Researcher: The target is a MoaD/ThiS family protein from Actinomycetes: MADPHSISVRYFAAAADVSGCRSEVVAISPDNTLAELVAVLVGRYGPEMERVLSVSAFLVGDELTRDVSRASGSAVDILPPFAGG

The starting nanobody, numbered sequentially along its chain, is: QVQLVETGGGLVQAGGSLRLSCAASGNISSIDLMGWFRQAPGKQRELVAAIWIGGSTFYADSVKGRFTISRDNTKGSVYLQMNSLKPEDTAVYYCAALLKDSGPGNYGYWGRGTQVTVSS

Predicted complex (target, then binder):
């Protein structure tokens, strides 16, 4: 069930290694931008996450992008160019 | 601009194999990420496998050990070998590509998709 106050995030490859999980729910509005989501995740996991996210592609619904100025939507997949460790 | 054309989908029995191909045309030298995504009716589009220009690959957990992605950077082609297919693999499979140097509003390019149906 979609929660209008949360975003479901899935981490792949190096992003999963840094977060220590394959998915989580982040309690911010899906109307927030990907940049705002990135800021929350960097605050939570630190500068290694910042490095990983800075080069990642994002799947939001049926859109694949690096443009973090768009709204996050309710489900975001993080696809870094690094294999997991 | 990039155009993507998928081939290789079809109907196959559980346990069978299919090989998907995706041919890119247009500005293929700028492609950084290529991959396969799938969407079953009523479900969210999900990653199947991706390959970056540097050769890094990754797979959804549900397909590890059964599916193999490969890429020909010279031709701008990406391939998905699907073995040990299960009915839950039934979906429309989309090829996608994302360019290296993209300004604001940069989004990936998608093919039209190819149907894979795995019967029990």
């Amino acid at each position: 069930m979609a929660d209008p106050h949360s975003i479901s995030v899935r981490y792949f490859a190096a992003a999963a290694d840094v977060s220590g999980c394959r998915s989580e729910v982040v309690a911010i509005s899906p109307d927030n931008t990907l940049a705002e989501l990135v800021a929350v995740l960097v605050g939570r996991y630190g500068p290694e996450m910042e490095r990983v996210l800075s080069v990642s592609a994002f799947l939001v619904g049926d859109e694949l992008t690096r443009d973090v100025s768009r709204a996050s939507g309710s489900a975001v997949d993080i696809l870094p160019p690094f294999a997991g460790g | 601009q990039v155009q993507l054309v998928e081939t290789g989908g079809g109907l196959v029995q559980a346990g069978g194999s299919l090989r998907l191909s995706c041919a890119a045309s247009g500005n293929i030298s700028s492609i950084d990420l290529m991959g396969w995504f799938r969407q079953a009716p009523g479900k969210q589009r999900e990653l199947v496998a991706a390959i970056w220009i540097g050769g890094s690959t990754f797979y959804a957990d549900s397909v590890k050990g059964r599916f193999t992605i490969s890429r020909d950077n010279t031709k701008g082609s990406v391939y998905l070998q699907m073995n040990s297919l299960k009915p839950e693999d039934t979906a429309v499979y989309y090829c996608a590509a994302l360019l290296k140097d993209s300004g604001p509003g940069n989004y990936g390019y998608w093919g039209r998709g190819t149907q894979v149906t795995v019967s029990s």

All structures and binding effects here come from computation rather than measurement.

What does aspartate do in place of the binder's Gly54, a CDR2 residue with no steady target contact?

Modeller: It is predicted to weaken binding greatly, leaving no reliable pose. Contacts don't explain this, though the loop may need glycine's flexibility.

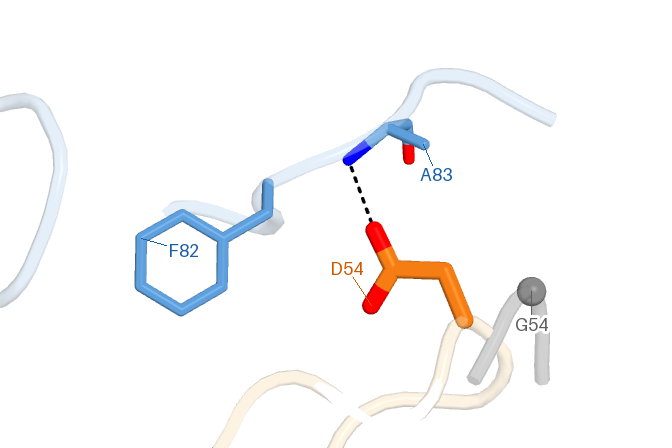
Aspartate in place of Gly54 near target Phe82 and Ala83, with the old side chain gray, the new orange and the target blue. Only one of the repeated predictions is pictured each time, with dashes for its possible hydrogen bonds; the text counts only contacts that most of the models share.

Researcher: Leu98 in CDR3 rests against target Leu64, Thr65 and Arg66. What about tyrosine there?

Modeller: A large predicted loss, with no dependable placement. The rigid ring probably overfills a space that suits leucine.

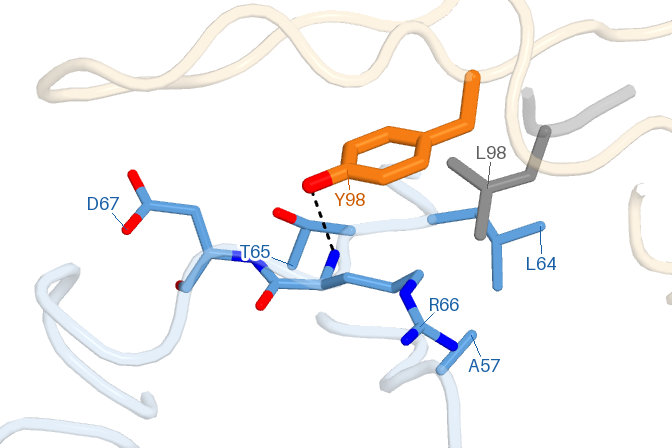
Tyrosine in place of Leu98, with target Leu64, Thr65 and Arg66.

Researcher: And phenylalanine in place of Asp32, which forms a salt bridge from CDR1 to target Arg66?

Modeller: That is predicted to destabilize the complex severely. No clear pose emerges, plausibly because an uncharged ring cannot balance the arginine's charge.

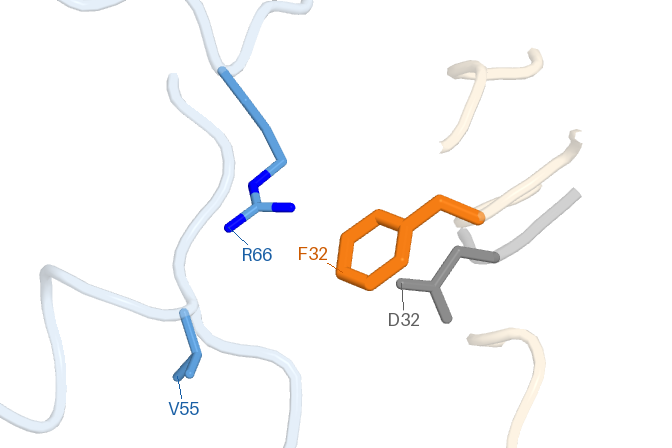
Phenylalanine in place of Asp32, with target Val55 and Arg66.

Researcher: In CDR3, Asn106 and Gly108 make backbone hydrogen bonds to target Thr65 and Leu64, respectively. Suppose glycine replaces Asn106 and alanine replaces Gly108?

Modeller: The pair is predicted to weaken binding, and the pose becomes uncertain. Either substitution could disturb the backbone's alignment with the target.

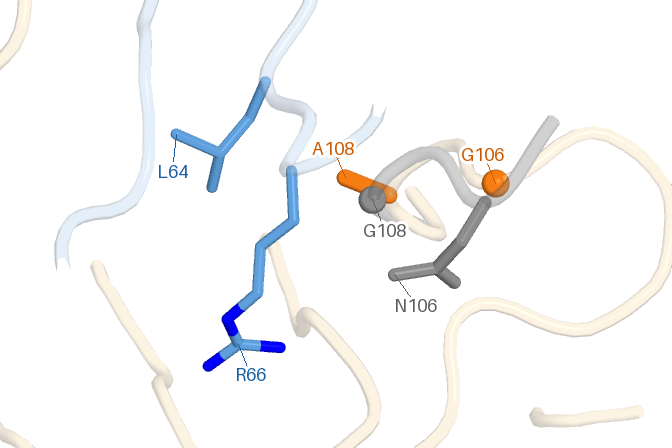
Glycine and alanine in place of Asn106 and Gly108, with target Leu64 and Arg66.

Researcher: Phe58 in CDR2 lies against target Phe12, Ala13 and Leu79. How does tryptophan fare?

Modeller: The predicted loss is large, and the mutant finds no convincing pose. This hydrophobic patch may lack room for a double ring.

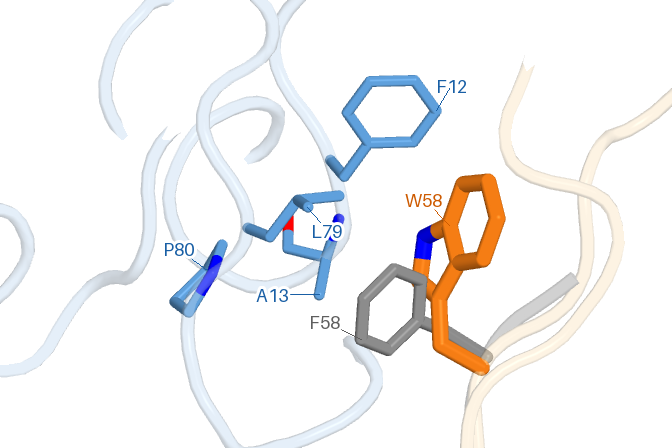
Tryptophan in place of Phe58, with target Phe12, Ala13 and Leu79.

Researcher: What about isoleucine in place of Leu98, beside target Leu64 to Arg66, with proline in place of Gly108, the backbone partner of Leu64?

Modeller: Together they are predicted to weaken binding sharply, with no trustworthy pose. Proline lacks an amide hydrogen for backbone pairing and isoleucine branches earlier than leucine, so either could be responsible.

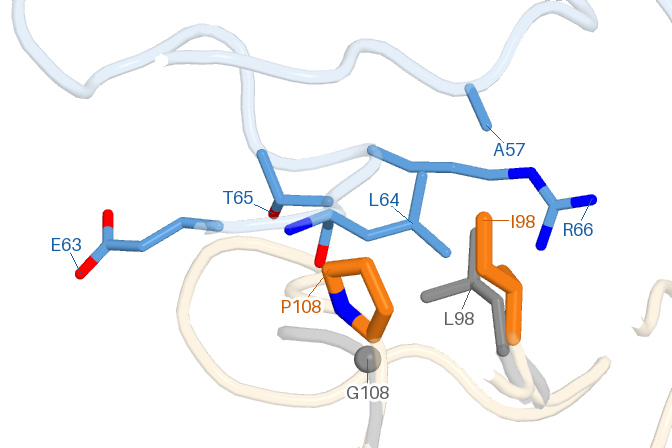
Isoleucine and proline in place of Leu98 and Gly108, overlaid on the baseline pose near target Leu64 to Arg66.

Researcher: Suppose tryptophan again replaces Phe58 on the hydrophobic patch, while methionine replaces Ala96, a CDR3 residue grazing target Leu64?

Modeller: Again a large predicted loss without a settled pose. Tryptophan does that alone, so we learn only that methionine fails to rescue it.

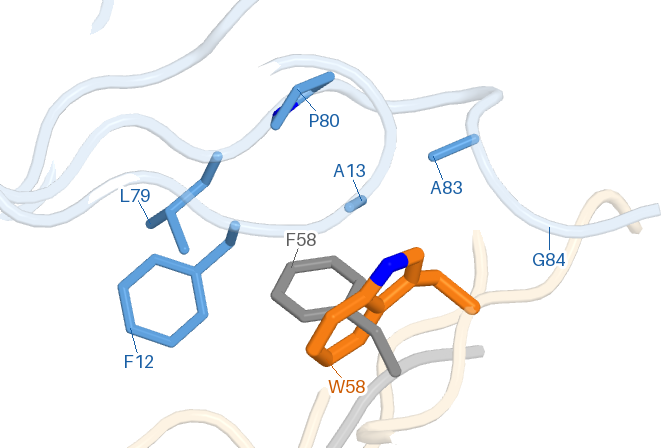
Tryptophan in place of Phe58 in the double mutant, with target Phe12, Ala13 and Leu79.

Researcher: Leu99 in CDR3 hydrogen-bonds through its backbone to target Arg66. What does glutamate do there?

Modeller: It is predicted to destabilize the complex, and placement becomes unreliable. The contacts offer no explanation, but an acid near arginine evidently guarantees nothing.

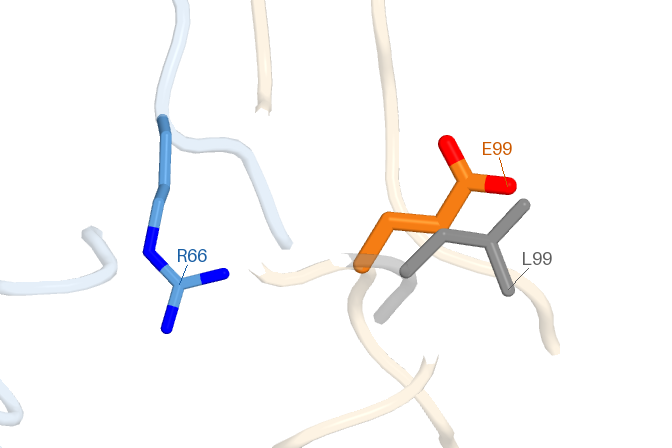
Glutamate in place of Leu99, with target Arg66.

Researcher: Take Leu98 and Gly108 again, both contacting target Leu64. What if they become alanine and tyrosine, respectively?

Modeller: Predicted binding weakens greatly, with no clear pose. Alanine may leave a gap and tyrosine may crowd the backbone pairing, but their effects cannot be separated.

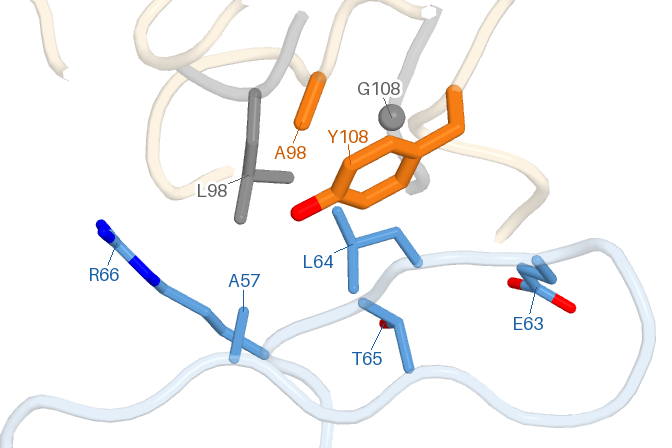
Alanine and tyrosine in place of Leu98 and Gly108, with target Leu64 to Arg66.

Researcher: And proline in place of Asn106, whose backbone bonds to target Thr65?

Modeller: A predicted loss, with the pose in doubt. Proline restricts the backbone and may bend CDR3 unfavorably here.

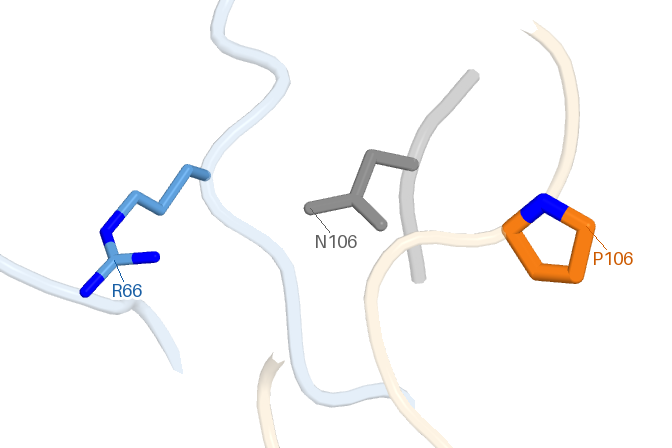
Proline in place of Asn106, overlaid on the baseline pose near target Arg66.

Researcher: What about aspartate in place of Leu99, the backbone partner of target Arg66?

Modeller: Predicted binding is essentially unchanged, so the baseline stands. The backbone bond survives and no salt bridge appears. That suggests leucine's side chain is dispensable, though why glutamate differs is unclear.

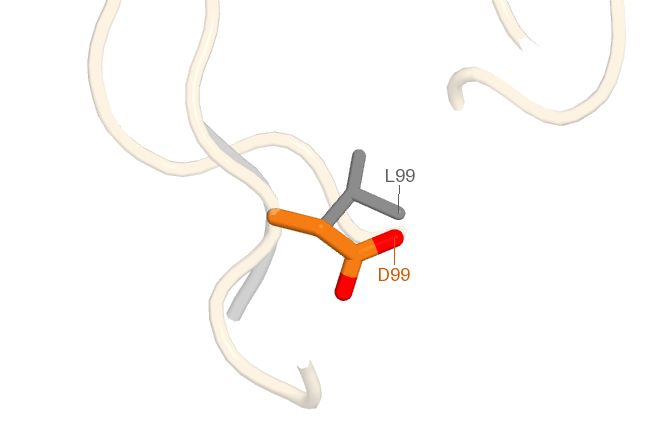
Aspartate in place of Leu99, with no target residue close enough to draw.

Researcher: How does tryptophan alone fare in place of Gly108, which pairs with the backbone of target Leu64?

Modeller: It is predicted to destabilize the complex greatly, leaving no credible pose. The backbones probably approach too closely to admit a side chain, consistent with every earlier mutant here.

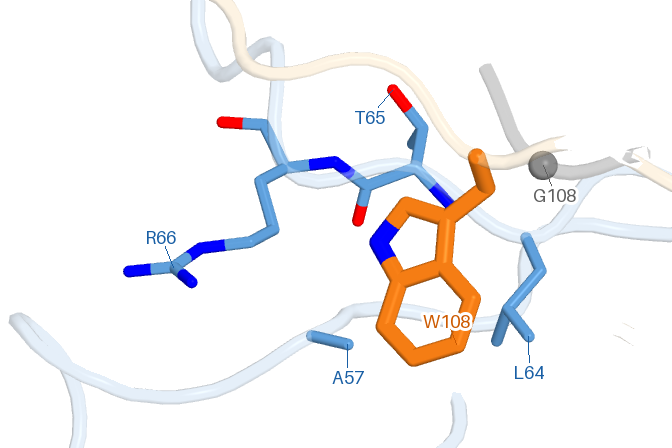
Tryptophan in place of Gly108, with target Ala57, Leu64, Thr65 and Arg66.

Researcher: Tyr107 in CDR3 leans on target Glu63, Thr65 and Arg70. What does tryptophan do there?

Modeller: This mutant is predicted to weaken binding and has no firm pose. The broader ring may fit poorly against these polar residues.

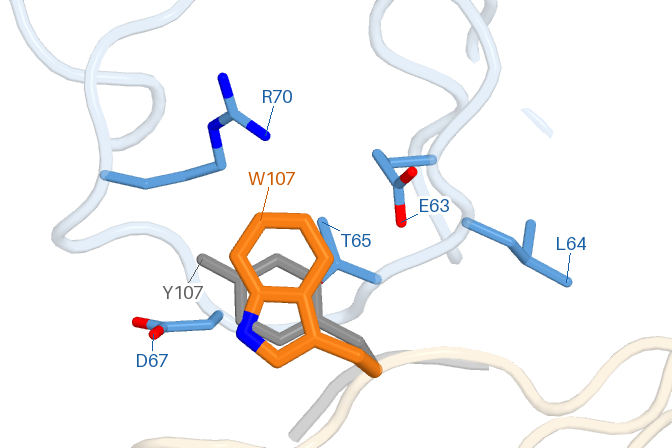
Tryptophan in place of Tyr107, with target Glu63, Thr65 and Arg70.

Researcher: And leucine in place of Phe58, against target Phe12, Ala13 and Leu79?

Modeller: A large predicted gain, and this becomes the baseline. Leucine keeps the same partners, and the binder's Leu47 now reaches target Leu79. The binder's Trp52 gives up its contact with target Arg66 and its hydrogen bond to Pro80. A smaller hydrophobic side chain probably lets the surfaces settle together better.

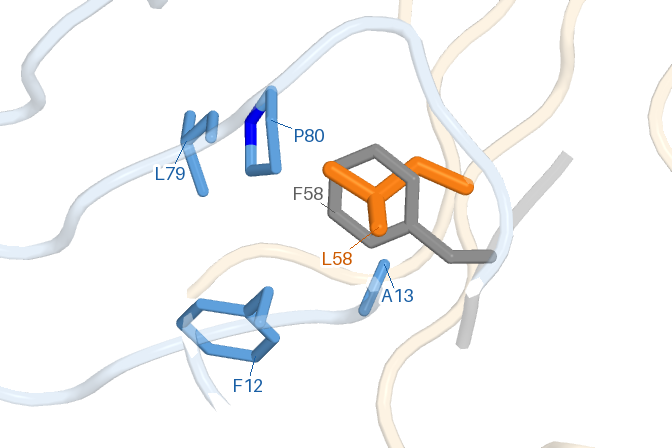
Leucine in place of Phe58, with target Phe12, Ala13 and Leu79.

Researcher: What if lysine replaces that Leu58 on the same patch?

Modeller: It is predicted to weaken binding sharply. Lysine touches target Ala13 and Ala83 and hydrogen-bonds to the Phe82 backbone, but leaves Phe12 and Leu79. The binder's Leu47 also loses Leu79. The polar bond apparently cannot repay the lost hydrophobic packing.

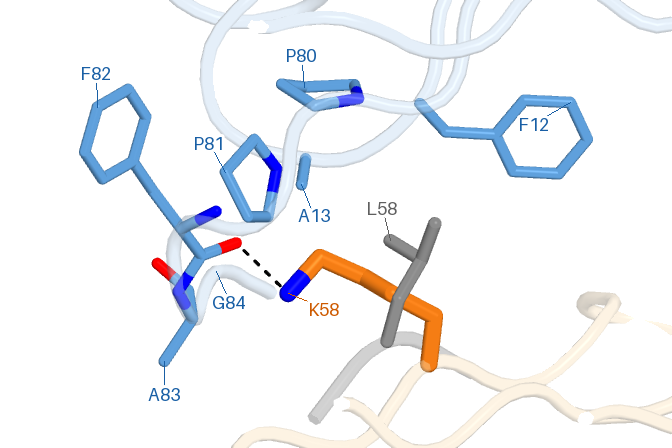
Lysine in place of Leu58, with target Phe12, Ala13, Phe82 and Ala83.

Researcher: What about proline in place of Ala96, which only brushes target Leu64?

Modeller: No real change is predicted, so alanine stays. Proline sits more fully against Leu64, and the binder's Tyr107 regains contact with target Arg70, but these additions seem to matter little.

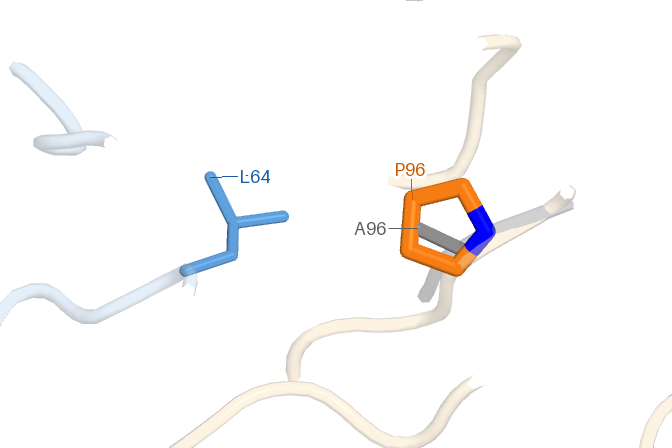
Proline in place of Ala96, with target Leu64.

Researcher: Leu33 in CDR1 skims target Ala57, Leu64 and Arg66, and Leu99 bonds to Arg66. Suppose phenylalanine replaces Leu33 and valine replaces Leu99?

Modeller: The combination is predicted to destabilize the complex. Phenylalanine settles against Leu64, but valine loses the backbone bond and only grazes Arg66. That lost bond may be the cost, though either substitution could cause it.

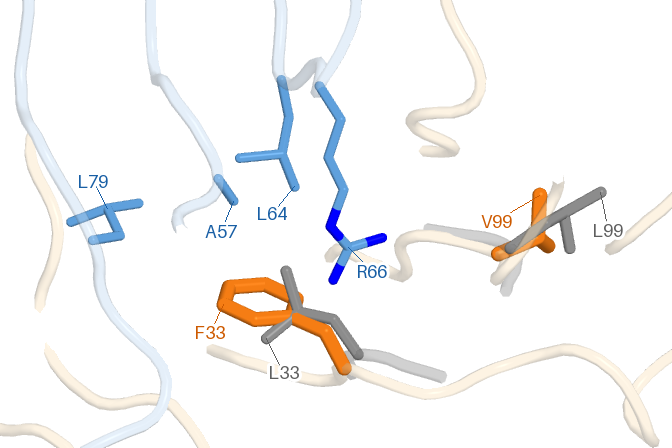
Phenylalanine and valine in place of Leu33 and Leu99, with target Ala57, Leu64 and Arg66.

Researcher: In CDR3, Gly103 lightly touches target Asp67, while Tyr107 lies on Glu63 and Thr65. What about alanine in place of Gly103 with arginine in place of Tyr107?

Modeller: Predicted binding stays about level, and neither is kept. Alanine has no steady contact, while arginine forms a salt bridge with Glu63 but leaves Thr65. These changes may offset each other.

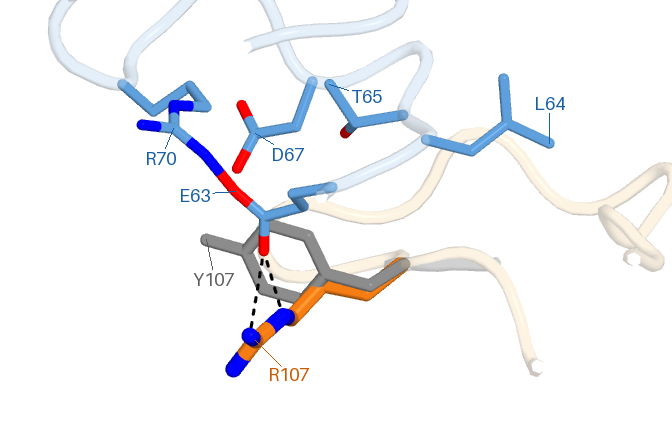
Arginine in place of Tyr107 in the double mutant, with target Glu63 and Thr65.

Researcher: And isoleucine in place of Leu58, on target Phe12, Ala13 and Leu79, with proline in place of Tyr107, on Glu63 and Thr65?

Modeller: The pair is predicted to strengthen binding and becomes the baseline. Isoleucine keeps Ala13 and Leu79, and proline keeps Glu63. The binder's Pro104 now meets target Asp67, while Gly105 and Asn106 lose their backbone bonds to Asp67 and Thr65. Proline may reshape CDR3, or isoleucine may fit better, so neither gets sole credit.

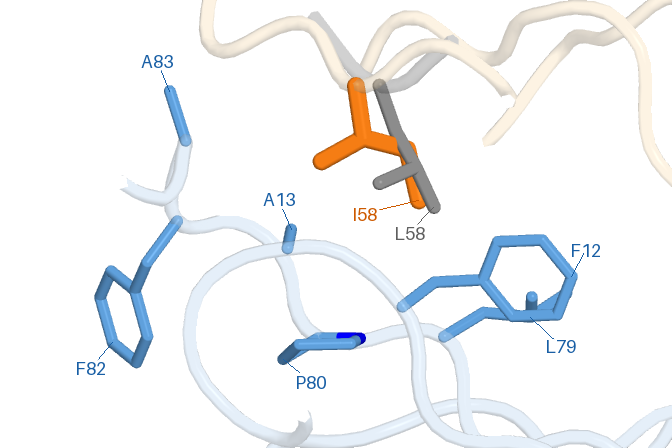
Isoleucine in place of Leu58 in the double mutant, with target Phe12, Ala13 and Leu79.

Researcher: Which design is best overall?

Modeller: That one, with Ile58 and Pro107. It has a confidently modelled interface and a large predicted gain over the start: QVQLVETGGGLVQAGGSLRLSCAASGNISSIDLMGWFRQAPGKQRELVAAIWIGGSTIYADSVKGRFTISRDNTKGSVYLQMNSLKPEDTAVYYCAALLKDSGPGNPGYWGRGTQVTVSS

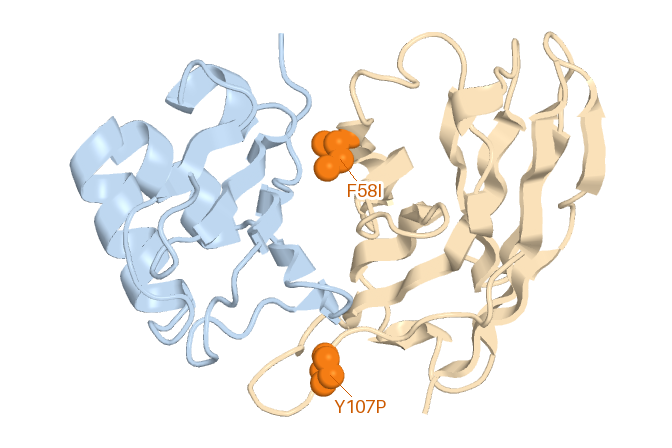
The final complex, with the target pale blue, the binder pale orange and the changed side chains as orange spheres.

Researcher: What does this target want from a binder?

Modeller: The predictions favor hydrophobic cover for the target's Phe12, Ala13, Leu59, Leu64 and Leu79. Binder position 58 does best with leucine or isoleucine, alongside framework residues Phe37, Leu47 and Trp110, while Trp52 covers target Pro80 and Pro81.

Along target Leu64 to Arg66, they favor the binder's Leu98, glycine at 108, an intact backbone bond from 99 and an acid at 32 facing Arg66. The binder's Arg45 and Asp61 add salt bridges to target Asp62 and Arg22, though neither is varied here. Position 107 accepts proline, at least alongside Ile58.

The predictions argue against large rings at binder positions 32, 58, 98 and 108, tryptophan at 107, lysine at 58, aspartate at 54, glutamate at 99 and proline at 106. Fit appears to count for more than added bulk.